Interviewer: The target is a DUF4258 domain-containing protein from Bacillaceae, possibly just one domain of it, and the binder is a nanobody.

Target: MKGKKKEIIKQIQKVLLNKDGIIRVGKHTKDHFIDRGYVRGDIVRCILSGQLNEVQIGWNFRLEKYTPKFVIEGKDLDDNPMVVVLSQDMENIYSVVTIMPPHDRSRFKNCI

Starting design: EVQLVESGGGLVQAGGSLRLSCVASGIISSDSLLAWYRQPPGNERDWVATIFTDIIMYADSVKGRFTVSRDNAKNTLYLQMNSLEPEDTATYYCWDKFKDIWGQGTLVTVSS

Predicted starting complex, target first:
Amino acid sequence: MKGKKKEIIKQIQKVLLNKDGIIRVGKHTKDHFIDRGYVRGDIVRCILSGQLNEVQIGWNFRLEKYTPKFVIEGKDLDDNPMVVVLSQDMENIYSVVTIMPPHDRSRFKNCI
Amino acid sequence: EVQLVESGGGLVQAGGSLRLSCVASGIISSDSLLAWYRQPPGNERDWVATIFTDIIMYADSVKGRFTVSRDNAKNTLYLQMNSLEPEDTATYYCWDKFKDIWGQGTLVTVSS
């Protein structure tokens, strides 16, 4: 389990660093994280500094099927703890599903 | 509009050192995702290194030999290349991922 998580986070980071890689932020997700004071750089720093906390299975409205959701715990631009949840749309494309602070452990139980 | 200009390329003997510079004409902040790429003759561009905030990542082929640094006061990204090998011969490019802006490149030739 731990070895697969480390491989998965490295693959996600490689996509972010690749010139052909895409991390999408949808309009509704963008409005959500602006309300919480997050910017794109917070997402990038969280992914590059982060570890894969868990993999969830959820409905992907874009692909109309169940897909893995990757819960990444890292740090924002101010070095504060942060969680980014990604779904994989294609080999080189991920979408941000949600963003949350990790100190609120009860939110994971409620949001799942 | 931001432009990126590389300099410092040239001919160097194997085992030698060279420092490349990438100067931006616009604002570069710590929030910029900046990378060095290189294109060996007749090949595709290969990732070399990335810097984002305090996070620096290197390709395995250059780790321990190349060092990236940034001088925000001069809007300049540096690539210090030590222990150069003939396979390091390439045109080196600076890239800003968020703006999707490439520099024009600087040629490094390493002779045996």
């Amino acid at each position: 389990m731990k070895g697969k998580k480390k491989e998965i986070i490295k693959q996600i980071q490689k996509v972010l660093l690749n010139k052909d890689g895409i991390i999408r932020v949808g309009k509704h997700t963008k409005d959500h994280f602006i309300d919480r004071g997050y910017v794109r750089g917070d997402i990038v720093r969280c992914i590059l500094s982060g570890q894969l906390n868990e993999v969830q299975i959820g409905w992907n409205f874009r692909l109309e099927k169940y897909t893995p959701k990757f819960v990444i715990e890292g740090k924002d631009l101010d070095d504060n703890p942060m969680v980014v949840v990604l779904s994989q749309d294609m080999e080189n494309i991920y979408s941000v599903v949600t963003i949350m602070p990790p100190h609120d452990r009860s939110r994971f139980k409620n949001c799942i | 509009e931001v432009q990126l200009v590389e300099s410092g390329g040239g001919l160097v003997q194997a085992g030698g050192s060279l420092r490349l510079s990438c100067v931006a004409s616009g604002i570069i902040s710590s929030d910029s995702l900046l990378a060095w790429y290189r294109q060996p003759p007749g090949n595709e561009r290969d990732w070399v290194a990335t810097i984002f905030t305090d996070i620096i990542m290197y390709a395995d082929s250059v780790k321990g030999r190349f060092t990236v640094s940034r001088d925000n006061a001069k809007n300049t990204l540096y690539l210090q290349m030590n222990s150069l090998e003939p396979e390091d011969t390439a045109t080196y490019y600076c890239w800003d991922k968020f703006k999707d802006i490439w520099g024009q490149g600087t040629l490094v030739t390493v002779s045996s």

How does it sit?

Designer: Numbering each chain sequentially, the binder's CDR2 meets the target's helical stretch from Gly41 to Ser49. Framework residues Tyr37, Trp47 and Trp102 lie against target Leu17 and Lys19, and CDR3 reaches both regions. The structures, and the effect of each swap, are inferred by computation rather than measured.

Interviewer: The binder's Asp54, in CDR2, forms a salt bridge with target Arg45. How would you describe the impact of D54E on binding?

Designer: Negligible, by prediction, so the baseline, our best design so far, stands. Glutamate keeps the bridge, and its extra length seems to be accommodated.

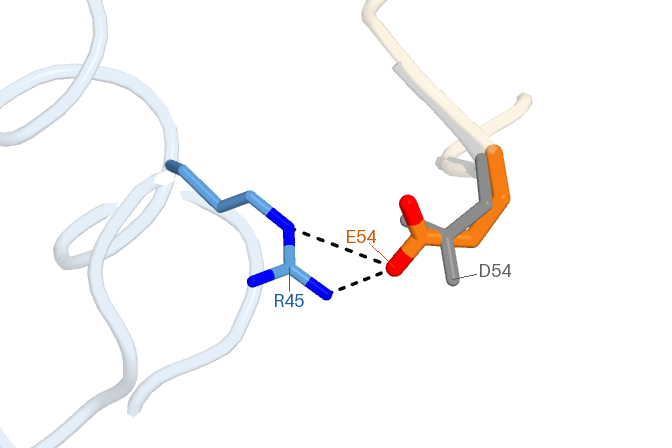
D54E beside target Arg45, with the old side chain gray, the new one orange and target residues blue. Each close-up shows one of several predicted models, with close polar atoms joined by dashes; a bond that most other predictions lack is treated as absent in the text.

Interviewer: Leu33, in CDR1, only grazes target Val44. Does L33F make a weaker binder?

Designer: Not weaker; predicted stronger, in fact, and this variant becomes the baseline. Phe33 packs against Val44, probably filling space that leucine leaves open. The binder's own Arg45 also meets target Lys19, while Phe52 leaves target Leu48 and Lys97 loses its hydrogen bonds to target Asn18 and Gly21.

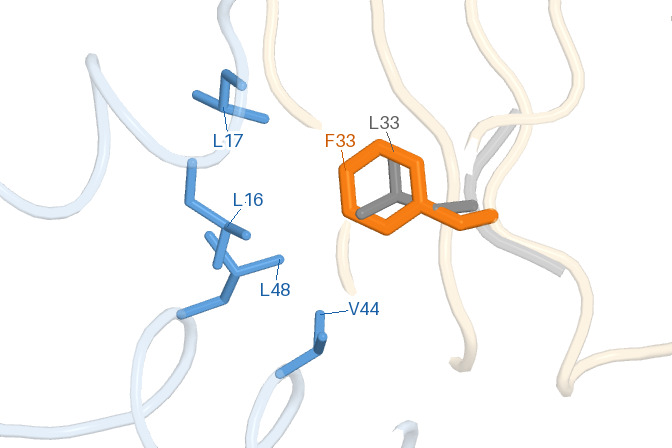
L33F with target Leu16, Leu17, Val44 and Leu48.

Interviewer: Lys97, in CDR3, rests on target Leu16 and hydrogen-bonds to its backbone. Characterise the effect of K97N.

Designer: Unfavourable: modelled binding suffers. Asn97 hardly reaches Leu16, and new packing by Phe33 and Ile55 doesn't compensate. Asparagine can donate hydrogen bonds, but is probably too short to make this one.

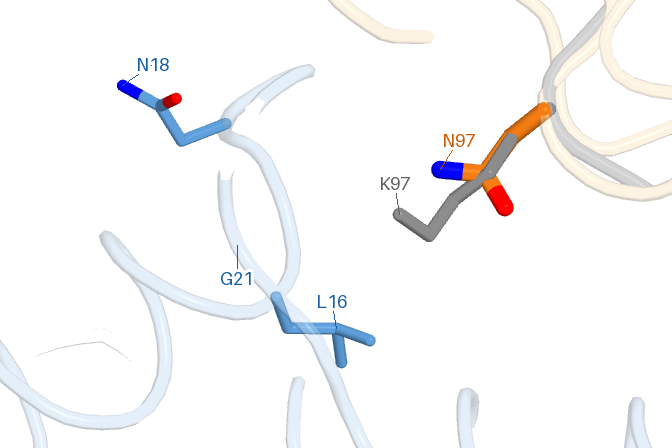
K97N with target Leu16, Asn18 and Gly21.

Interviewer: Trp95, also in CDR3, packs against target Lys19. What impact does W95Y have?

Designer: Next to none is predicted, and tryptophan stays. Tyr95 only brushes Lys19, but small gains elsewhere may offset that, including Phe33 against target Leu16 and Lys97 bonding to the backbone of target Asn18.

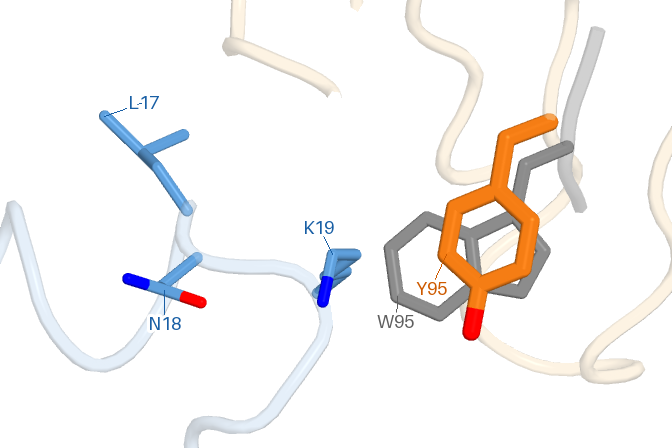
W95Y with target Leu17, Asn18 and Lys19.

Interviewer: Phe98, in CDR3, lies on target Arg40, Gly41 and Val44. Does F98L weaken the binder?

Designer: Yes, it is predicted to be far weaker, with no reliable pose to inspect. Glycine leaves a helix surface exposed, which may suit a flat ring better than branched leucine.

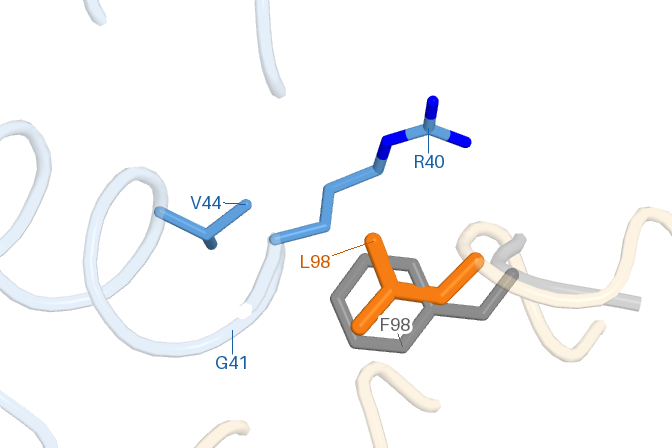
F98L with target Arg40, Gly41 and Val44.

Interviewer: Back to Lys97 and its hold on target Leu16. How would you characterise K97L?

Designer: Very unfavourable in the prediction, and no convincing pose emerges. Leucine's side chain cannot hydrogen-bond at all. Taken with asparagine, this suggests the position needs both reach and a donor at the tip.

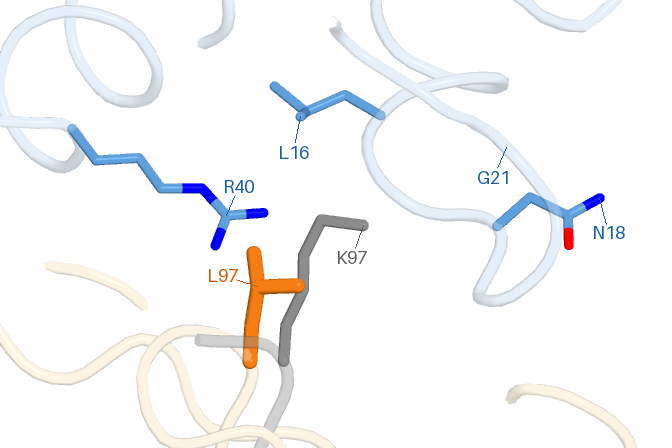
K97L with target Leu16, Asn18, Gly21 and Arg40.

Interviewer: What is the impact of F98M, replacing the ring that covers target Arg40, Gly41 and Val44?

Designer: Strongly negative, as computed, again without a dependable pose. Methionine is hydrophobic and flexible enough to adapt, so greasiness alone apparently cannot replace the ring.

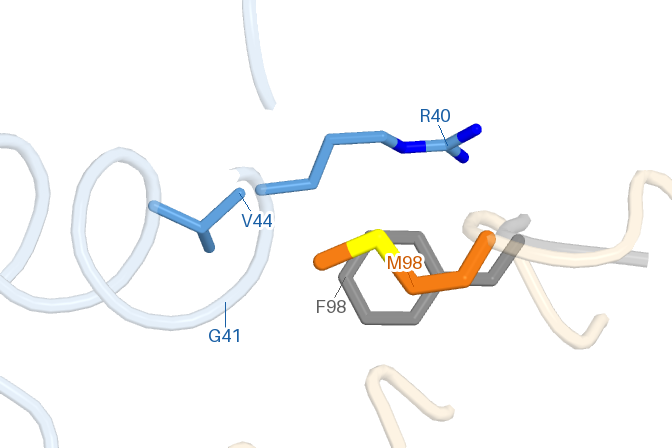
F98M with target Arg40, Gly41 and Val44.

Interviewer: Thr50, in CDR2, packs against target Leu17. Is the T50I variant a weaker binder?

Designer: Yes, the prediction is weaker. Ile50 still touches Leu17, but Trp95 comes off target Lys19. The added bulk may nudge the binder out of place, though the contacts don't settle the cause.

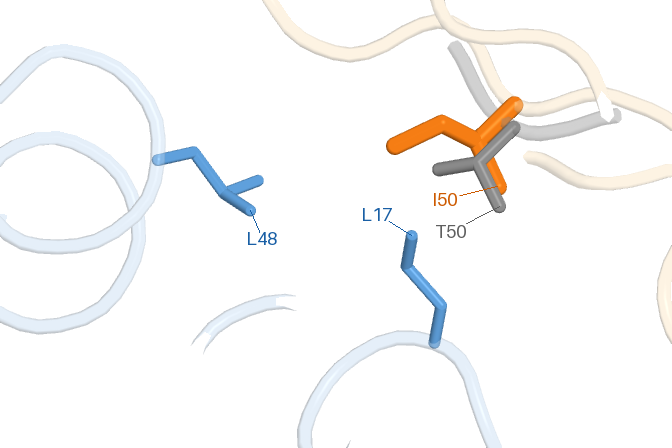
T50I with target Leu17 and Leu48.

Interviewer: Met57, in CDR2, also sits on target Leu17. Characterise the effect of M57F.

Designer: Favourable: predicted binding improves, and this is the new baseline, carrying L33F too. Phe57 spans target Gln13, Leu17 and Leu48. Phe33 gains Leu17 and Phe52 regains Leu48, although the binder's Arg45 leaves target Lys19. The broad ring likely joins the packing around the two leucines into one continuous patch.

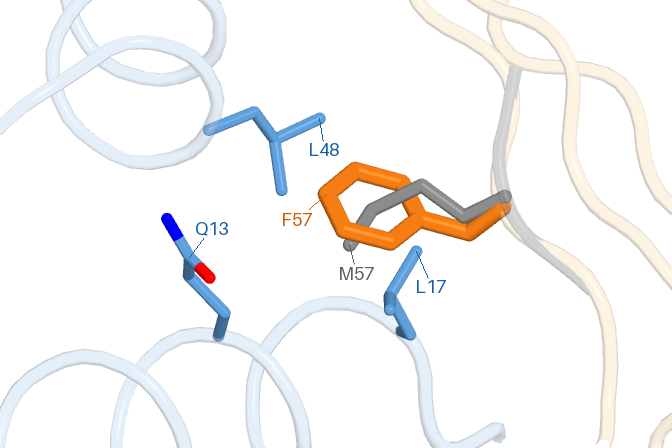
M57F with target Gln13, Leu17 and Leu48.

Interviewer: Asp54 still pairs with target Arg45. How would you describe the impact of D54W?

Designer: Heavily negative, by prediction, and the binder finds no trustworthy pose. Tryptophan removes the charge that complements the arginine and adds considerable bulk. Either could be responsible.

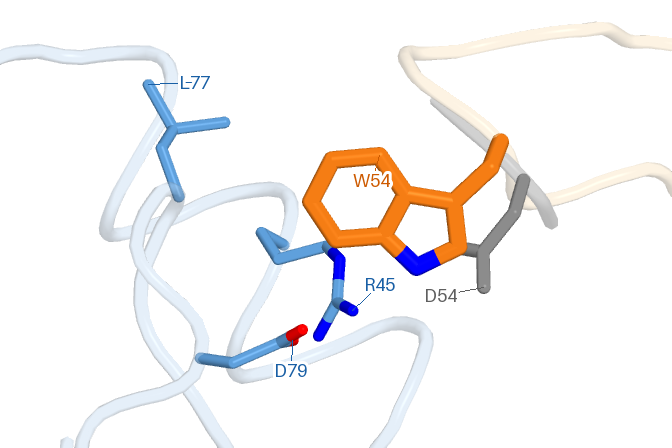
D54W with target Arg45, Leu77 and Asp79.

Interviewer: And D54E at that same salt bridge, now with both new phenylalanines present? Is that weaker?

Designer: Not weaker, just about equivalent in the model, so aspartate stays. Glu54 again bridges to target Arg45, suggesting that charge matters more here than exact length.

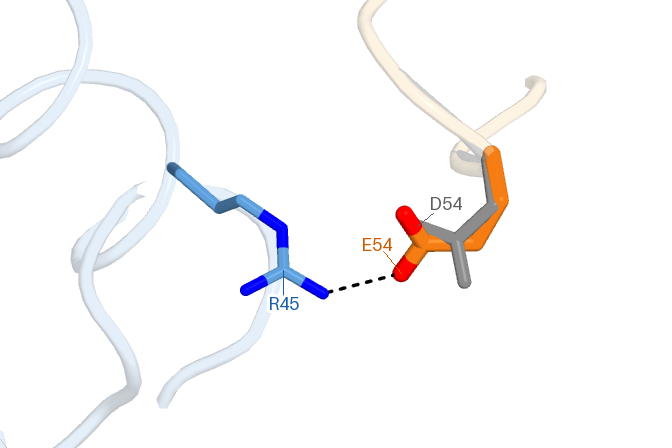
D54E with target Arg45.

Interviewer: Trp95 lies against target Lys19. Characterise W95D.

Designer: Unfavourable: computed binding drops. You might expect a salt bridge, but Asp95 makes no stable contact with the target. Lys97 loses its bond to target Leu16, Phe52 slips off Leu48, Phe33 trades Leu17 for Leu16, and Phe98 picks up Gly41. Since tyrosine is tolerated with little Lys19 contact, a ring here may mainly support its neighbours.

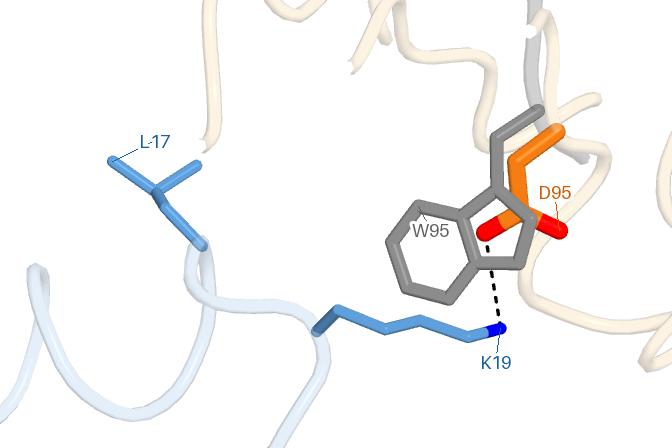
W95D with target Leu17 and Lys19.

Interviewer: In this baseline, Phe98 packs on target Arg40 and Val44. What impact does F98L have here?

Designer: A large negative one is predicted. This time there is a pose, in which Leu98 keeps Arg40 but misses Val44. Extra contacts from Phe33 and Lys97 don't rescue it, which suggests that covering Val44 is part of the ring's job.

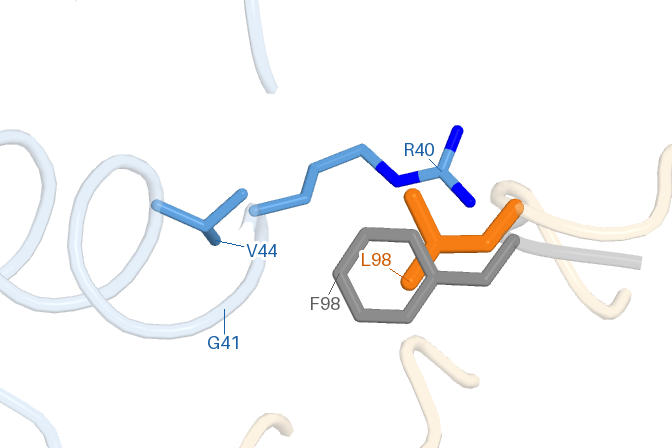
F98L with target Arg40, Gly41 and Val44.

Interviewer: Phe57 touches target Gln13, Leu17 and Leu48. Does F57L make the binder weaker?

Designer: Yes, much weaker, as modelled. Leu57 keeps only Leu17, and Phe52 loses Leu48 as well. Like methionine, leucine seems to lack the breadth to span this patch.

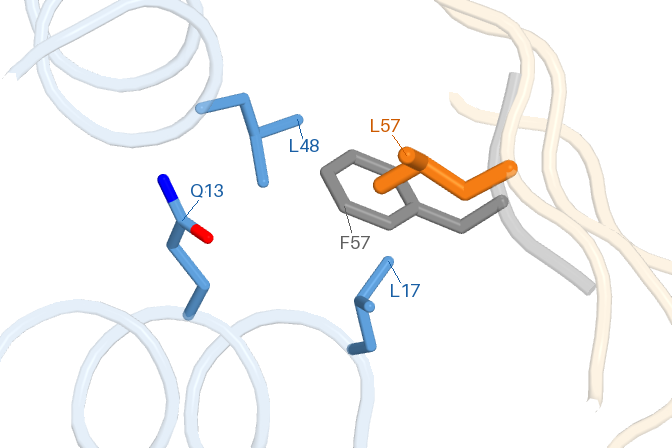
F57L with target Gln13, Leu17 and Leu48.

Interviewer: How would you characterise F98N, which puts a polar group where the ring meets target Arg40 and Val44?

Designer: Very unfavourable: predicted binding falls sharply. Asn98 holds no lasting contact, and neighbouring Lys97 loses its bond to target Leu16. Losing the ring may unsettle that part of CDR3.

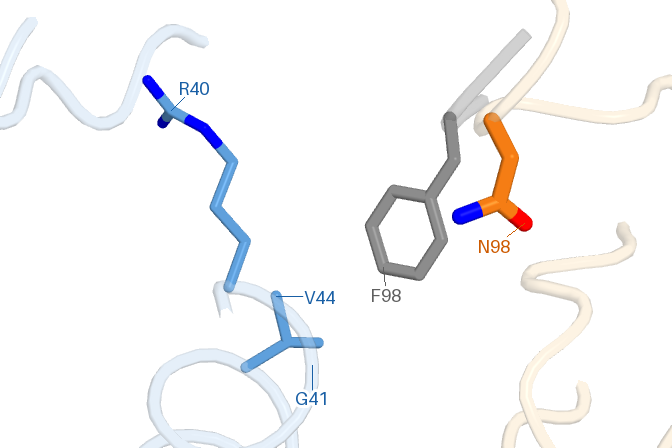
F98N with target Arg40, Gly41 and Val44.

Interviewer: Phe52, in CDR2, packs among target Gly41, Val44, Arg45, Leu48 and Leu77. What is the impact of F52D?

Designer: Severely negative, according to the prediction, with no credible pose. Aspartate could in principle pair with Arg45, but it probably leaves a gap and puts a charge against mostly nonpolar surface.

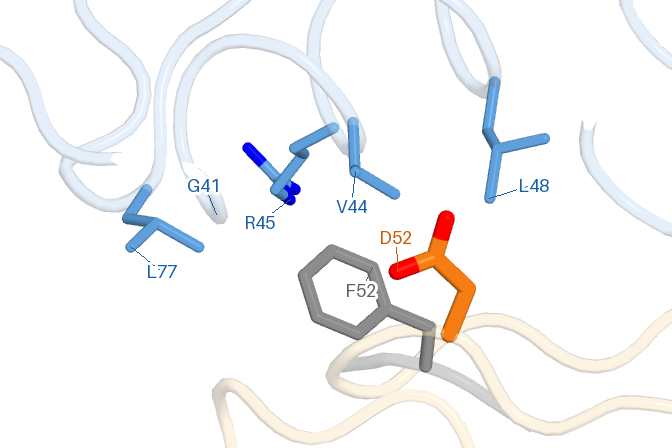
F52D laid onto the earlier design's pose, with target Gly41, Val44, Arg45, Leu48 and Leu77.

Interviewer: Which design comes out best overall?

Designer: The one with L33F and M57F. It is predicted to bind far better than the start, though its modelled interface is only moderately confident.

Final design: EVQLVESGGGLVQAGGSLRLSCVASGIISSDSFLAWYRQPPGNERDWVATIFTDIIFYADSVKGRFTVSRDNAKNTLYLQMNSLEPEDTATYYCWDKFKDIWGQGTLVTVSS

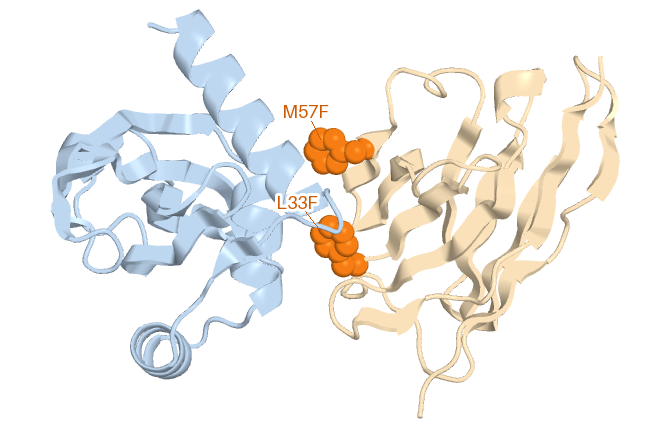
The whole final complex, target pale blue and binder pale orange, with the side chains changed by L33F and M57F as orange spheres.

Interviewer: So what does this target want from a binder?

Designer: The predictions favour aromatic rings over its helical surface: Phe33 on target Leu17 and Val44, Phe57 across Gln13, Leu17 and Leu48, Phe52 around Val44 and Leu48, and Phe98 on Arg40 and Val44. Around those, they favour either acidic residue at binder position 54 for target Arg45, lysine at 97 to reach the backbone of target Leu16, tryptophan or tyrosine at 95, and threonine over isoleucine at 50. The framework contacts with target Leu17 and Lys19 persist, but no swap tests them.

They argue against replacing the rings at 57 or 98 with non-aromatic side chains, even hydrophobic ones, against shortening Lys97, and against tryptophan at 54. They also disfavour aspartate at 52 or 95, however inviting the target's nearby positive charges look.